The surface that the binder covered on the chi subunit of DNA polymerase III, from Burkholderiales, consisted mainly of one face of a helix and the strands beside it. The binder was a nanobody, and both chains are numbered sequentially as shown. Every structure and binding outcome here was computed, and none was measured in an assay.

Target: MTLHVSFYSDAADPLHFACRLIRRALASGKPVGVCVDAAQATRLDELLWSFDAAEFIPHRRWDGATAPAPGEVLLVDDAARLPHRGLLLNLRDDMPSDALAFERVLEVIGQAPERVQAGRARYRVYQQSGAKLDHFSAAG

Starting nanobody: QVQLVESGGGLVRTGGSLRLSCAASGSTSGLGGMKWYRQAPGLQREWIATIDNKGDVDYASSVEGRFTGSRENEETVYLYLNNLEPEDTAVYYCEVTNWADDETYWGQGTQVTVSS

The predicted pose of the binder on its target:
């Protein structure tokens, strides 16, 4: 299976855009994990609680032990900790650990120059690894 | 470096059909979706379709319903032009971008001429 990576660049609010992507990713029926640092995990958790008043997005920070509920989105600071290799949404600058073992990676890139530079470095790594890549604008 | 070559253009009567192709060669791994543009005489280049690497197609409203895009493989896409009208006369170009390098590649274009 060839990894498919989708880059979403120029996001004015990467965490809010991530919430939209998470909702769409859950519609696939595949397990979803999010790689995010601790500070942003707190804010993402708050946003996921309020993002869709009609349909709550079940989620929690992964504790490494308690079995996740079906359809539960897991937040980790290291993708290797995820108990699955389905869909990974990456919000960190580092290359996700074990990234090539995932079915699909979603990369959300904000507007700050250092975030763009780090994102382009990861794009090149995926490229060199033979991943199938697509690029979209997250502007607006 | 990436090279794009369009083909399949020509002279066709109003109501006719053509199939355009775009073939990419060179360092094509990891390129984004391939796009079709056209440029009519005296006008700005107009985006008409994007074919992503999954084969999904997005169309400009000006051609939706008449033109159909498809992807043969990672390097080759087609654009089927149906129910052609004189207003469709243009040079048709394909385009692809490598986001990591901020590089955009264009083909030389293929001429489509629709006569009455």
């Amino acid at each position: 299976m060839t990894l498919h990576v989708s880059f979403y660049s120029d996001a004015a609010d990467p965490l809010h855009f991530a919430c939209r992507l998470i909702r769409r990713a859950l519609a696939s029926g595949k397990p979803v994990g999010v790689c995010v640092d601790a500070a942003q995990a707190t804010r993402l958790d708050e946003l996921l609680w309020s993002f869709d008043a009609a349909e709550f997005i079940p989620h929690r920070r992964w504790d490494g032990a308690t079995a996740p509920a079906p359809g539960e989105v897991l937040l980790v600071d290291d993708a290797a900790r995820l108990p699955h290799r389905g869909l990974l949404l990456n919000l960190r600058d580092d290359m996700p650990s074990d990234a090539l073992a995932f079915e699909r990676v979603l990369e959300v890139i904000g507007q700050a120059p250092e975030r763009v530079q780090a994102g382009r470095a990861r794009y090149r790594v995926y490229q060199q690894s033979g991943a199938k890549l697509d690029h979209f604008s997250a502007a607006g | 470096q990436v090279q794009l070559v369009e083909s399949g253009g020509g002279l066709v009567r109003t109501g006719g059909s053509l199939r355009l192709s775009c073939a990419a060669s060179g360092s094509t791994s990891g390129l984004g979706g391939m796009k079709w543009y056209r440029q009519a005489p005296g006008l700005q280049r107009e985006w008409i379709a994007t074919i992503d690497n999954k084969g999904d197609v997005d169309y400009a409203s000006s051609v939706e319903g008449r033109f159909t895009g498809s992807r043969e493989n990672e390097e080759t896409v087609y654009l089927y032009l149906n129910n052609l009208e004189p207003e469709d006369t243009a040079v048709y170009y394909c385009e692809v971008t490598n986001w990591a390098d901020d590089e955009t590649y264009w083909g030389q274009g293929t001429q489509v001429t629709v006569s009455s």

At the outset, the nanobody's CDR3 lay along the helix, with W99 nestled among target residues F7, S9, I109, G119, R120, Y123 and H135. CDR2 met the strand around target D134, and CDR1 touched target Y123. Each mutant was built on the best design so far, the working design, and compared with it.

With N53T in CDR2, predicted affinity fell sharply. The asparagine had rested against target K132 and hydrogen-bonded to D134 and the L133 backbone. Threonine, shorter and branched, may have been unable to do the same, but the mutant could not be placed reliably.

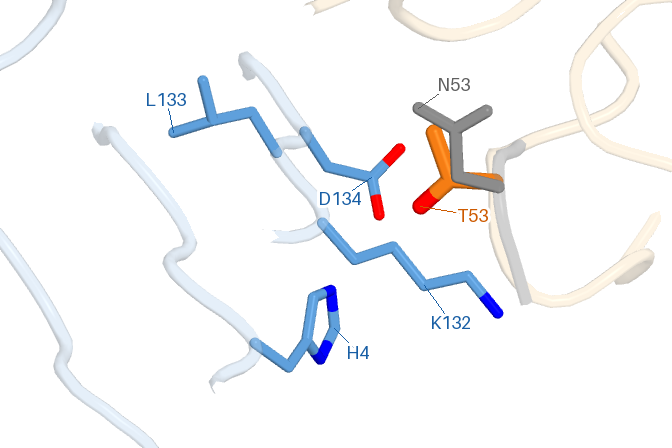
N53T overlaid on the earlier pose near target K132, L133 and D134, with the old side chain gray, the new one orange and target residues blue. Each close-up shows one of several predicted models, with close polar atoms joined by dashes; the text goes by what most predictions agree on, which may be fewer bonds.

D102L in CDR3 tended to worsen modelled binding. The aspartate had lain against target R120, and leucine gave up a negative charge beside that arginine. This was a plausible cost, though no dependable pose emerged to confirm it.

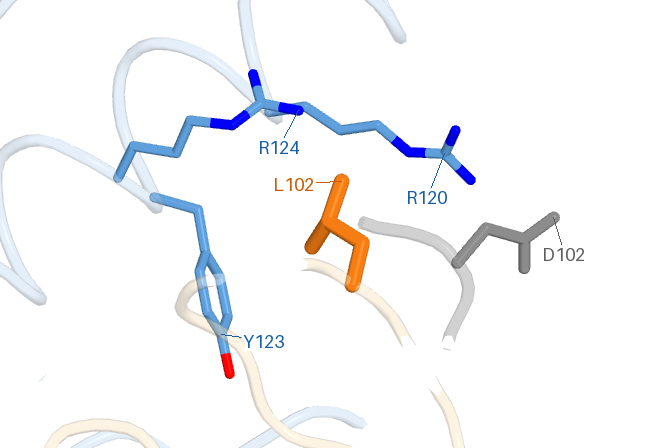
D102L overlaid on the earlier pose near target R120, Y123 and R124.

The predicted consequence of S29N in CDR1 was stronger binding. Serine had only grazed target Q127, whereas the longer asparagine hydrogen-bonded to the backbone of A131 and L133 and nestled against K132 and L133. The pose shifted: binder G30 gained a backbone hydrogen bond with target L133, binder N53 moved toward H135 and F136, and binder D52 was no longer close to the like charge of D134. The amide probably helped fasten CDR1 to the strand. S29N entered the working design.

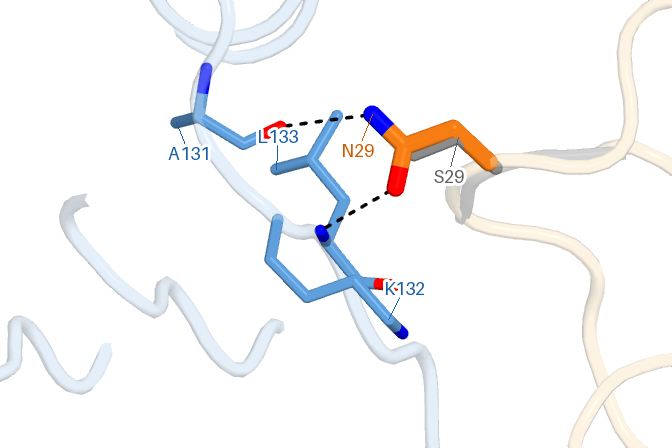
S29N near target A131, K132 and L133, with the old binder overlaid on the new pose.

On this new background, N53T was predicted to bind far more loosely. N53 now hydrogen-bonded to the target's H135 backbone and leaned on F136. Threonine again yielded no trustworthy pose, so it was poorly tolerated from either starting arrangement.

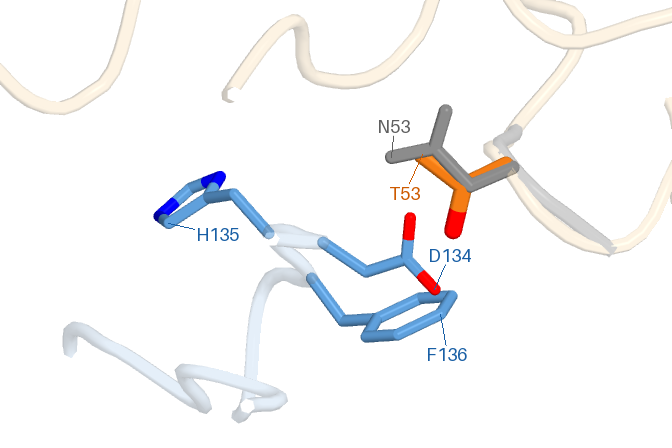
N53T overlaid on the earlier pose near target D134, H135 and F136.

For W99F, the prediction was a loss of affinity. Phenylalanine touched the same target residues as tryptophan and kept the backbone hydrogen bond to R120, while binder N29 even gained one to Y123. The contacts did not explain the loss, although a smaller ring may have filled the pocket less completely.

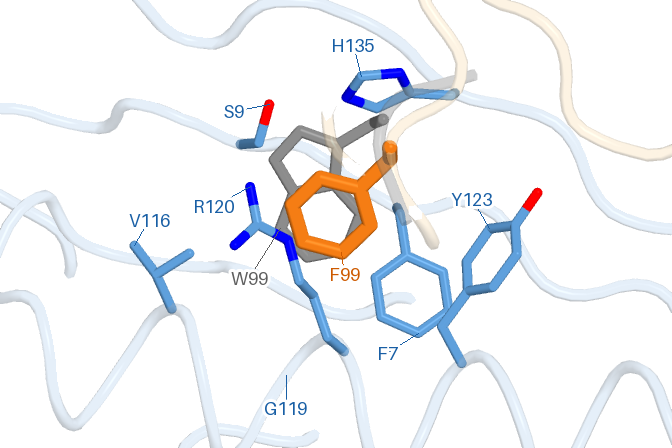
W99F among target F7, S9, R120, Y123 and H135.

The affinity expected from N29F trailed far behind that of the working design. No convincing pose was found, but a phenyl ring cannot make the hydrogen bonds that the amide had offered to the target backbone.

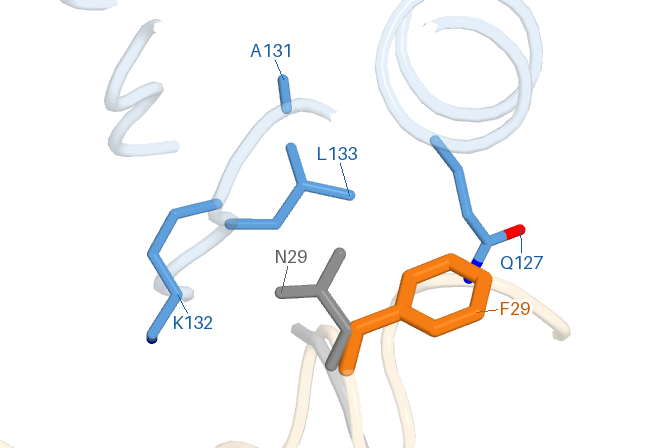
N29F overlaid on the earlier pose near target Q127, A131, K132 and L133.

Following W99H, computed affinity dropped steeply. The complex could not be modelled with confidence. Histidine is smaller and more polar than tryptophan, and together with W99F it suggested that the pocket preferred a large hydrophobic ring.

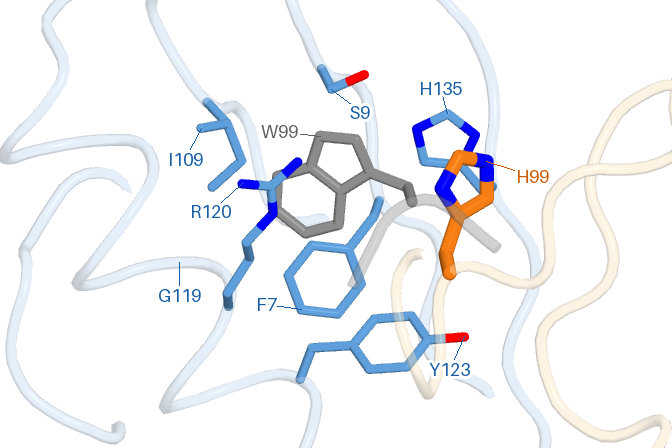
W99H overlaid on the earlier pose among target F7, I109, R120, Y123 and H135.

N53K tended to worsen predicted binding. Lysine stayed against target F136 and formed a salt bridge with D134, but lost the hydrogen bond to the H135 backbone. An exposed charge pair may repay little of the cost of immobilizing a long side chain.

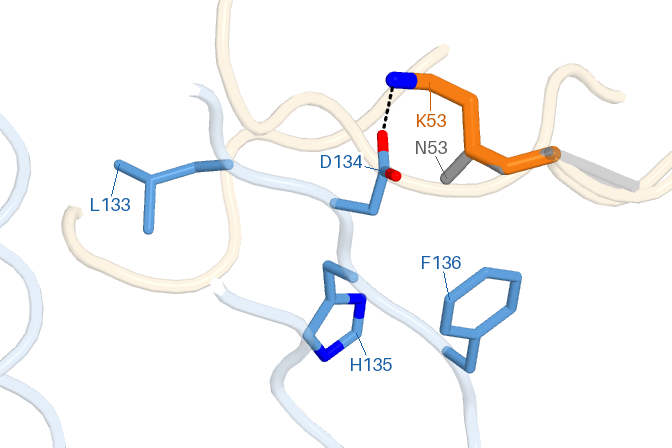
N53K beside target D134, H135 and F136.

A100N in CDR3 resulted in much weaker modelled binding. Alanine had sat against target Y123, its backbone hydrogen-bonded to R124. The mutant's placement was uncertain, but a larger, polar group may have crowded this close approach to the helix.

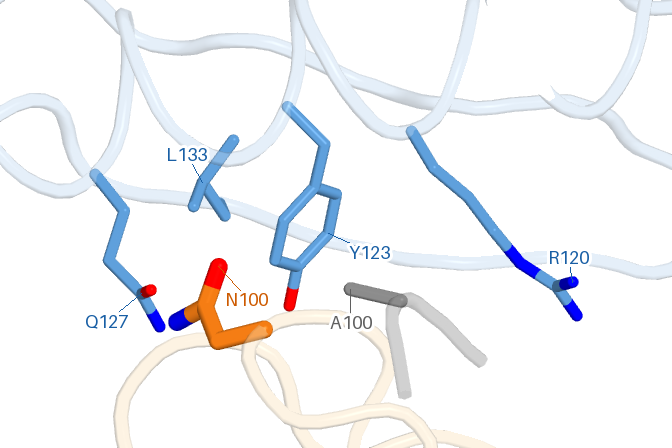
A100N overlaid on the earlier pose near target R120, Y123 and Q127.

N53P was predicted to bind more tightly than the working design. Proline kept the contact with target F136 while giving up the hydrogen bond to H135, so that bond was evidently dispensable. Its ring may have stiffened CDR2 and offered the phenylalanine a compact nonpolar partner. The replacement was kept.

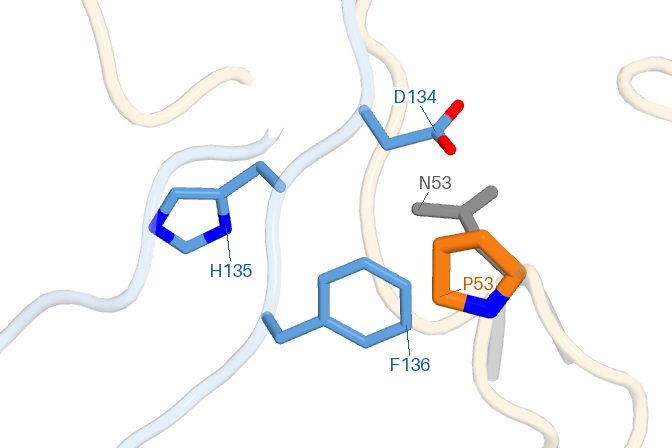
N53P beside target D134, H135 and F136.

For P53D, the forecast was a large loss of affinity. Aspartate removed the ring that had met target F136 and probably brought a negative charge near D134. Without a reliable pose, repulsion remained a conjecture.

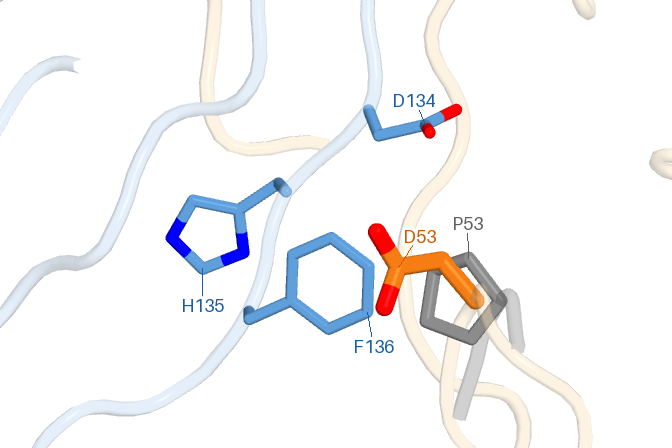
P53D overlaid on the earlier pose near target D134, H135 and F136.

The predicted affinity conferred by K54R/D101Y exceeded that of the working design. In CDR2, arginine retained lysine's contact with target F136 and added one with R24, despite their like charges. In CDR3, D101 had begun in a salt bridge with target R124 but by now had no stable partner, whereas tyrosine lay against R124 and hydrogen-bonded to Q127. Both flat side-chain ends can stack on an arginine, so either replacement could have helped. They were carried forward together.

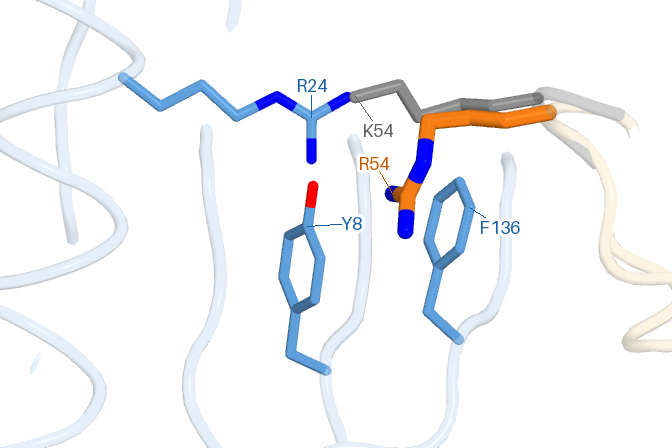
K54R near target Y8, R24 and F136.

After G30F in CDR1, predicted affinity decreased greatly. The new ring lay against target Y123, and the backbone hydrogen bond to that residue survived. However, the backbone pairing with target L133 disappeared, as did binder N29's hydrogen bonds to A131 and L133. The added bulk apparently pried the loop from the strand.

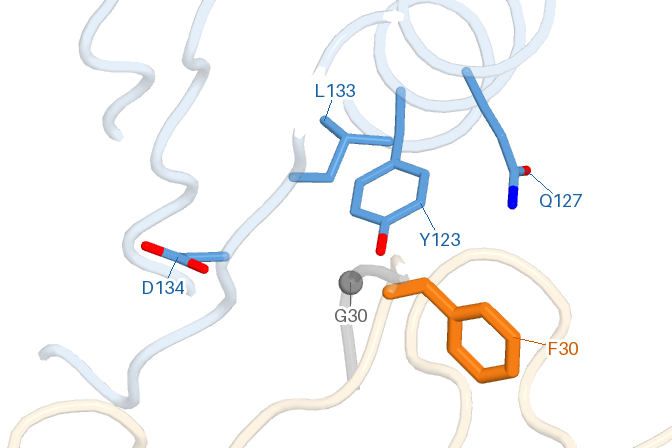
G30F near target Y123, Q127, L133 and D134.

N29L/P53L tended to weaken computed binding. L29 found no lasting contact, and L53 left target F136 for K132 and D134. The pose shifted, bringing the backbone of binder G32 and G33 onto the strand and binder T50 against F136, while binder R54 lost F136 and Y101 lost its bond to Q127. The new contacts seemingly fell short of the old, though neither replacement could be blamed alone.

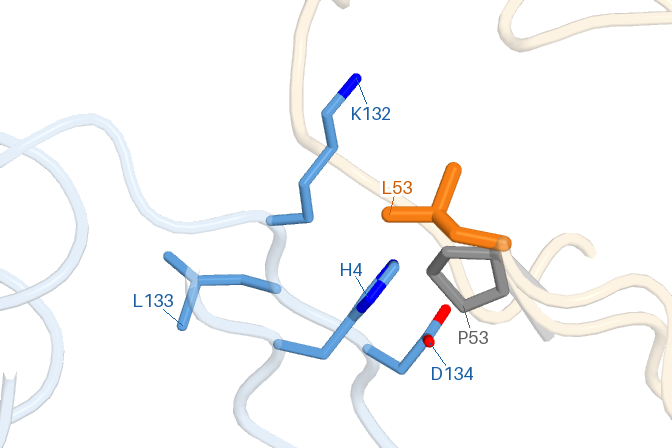
P53L near target K132, L133 and D134, with the old binder overlaid on the new pose.

The expected consequence of G30S/Y101V was greatly weakened binding. Serine hydrogen-bonded to target Y123, but the pairing with L133 and binder N29's hydrogen bonds were lost. Valine kept neither of tyrosine's contacts with target R124 and Q127. The two effects could not be separated, yet the echo of G30F suggested that even a small side chain disturbed CDR1.

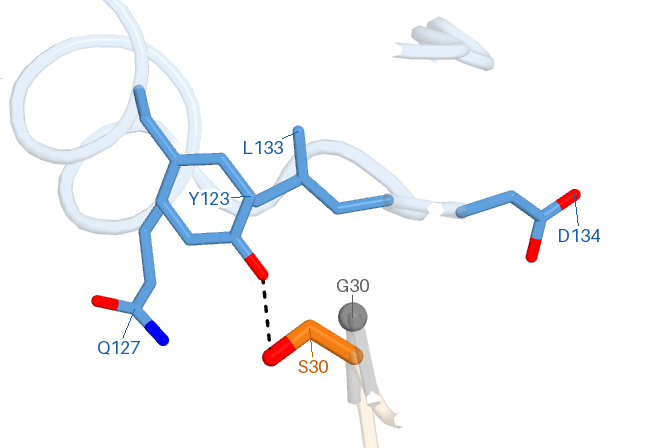
G30S near target Y123, Q127, L133 and D134.

Made in the current working design, N29F was predicted to bind far more loosely. This time the ring could be placed, against target Q127 and L133. The amide's hydrogen bonds were gone, along with binder G30's pairing with L133, and nonpolar contact apparently could not substitute for them.

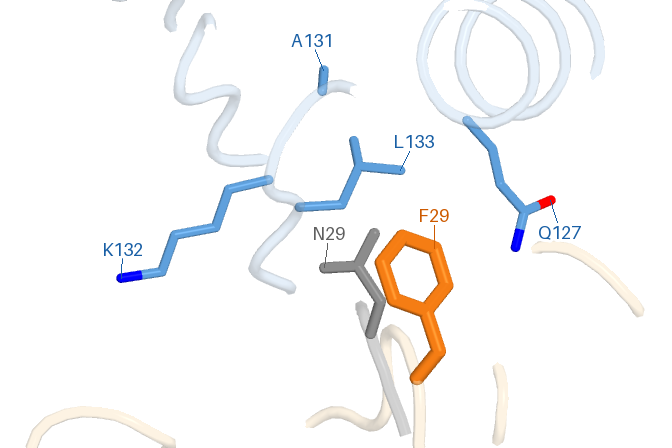
N29F near target Q127, A131, K132 and L133.

The best design overall was S29N/N53P/K54R/D101Y, with predicted binding far better than at the start and an interface modelled with moderate confidence.

Final nanobody: QVQLVESGGGLVRTGGSLRLSCAASGSTNGLGGMKWYRQAPGLQREWIATIDPRGDVDYASSVEGRFTGSRENEETVYLYLNNLEPEDTAVYYCEVTNWAYDETYWGQGTQVTVSS

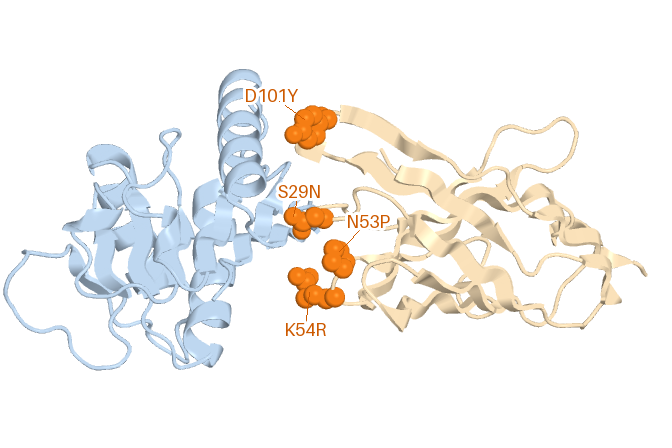
The final complex, with the target pale blue, the binder pale orange and side chains that differ from the start as orange spheres.

Against this target, the predictions favored a binder that held both helix and strand. On the helix side, they favored tryptophan at binder position 99 to fill the pocket, a small alanine at 100 against target Y123, and aspartate over leucine at 102. Along the strand, they favored asparagine at 29 and glycine at 30 to hydrogen-bond with the target backbone, and proline at 53 against target F136. Arginine at 54 and tyrosine at 101, lying against target R24 and R124 respectively, were supported only as a pair. The choices to avoid were smaller rings at 99, asparagine at 100, threonine, aspartate or lysine at 53, and any replacement at 29 or 30 that sacrificed the hydrogen bonds to the strand.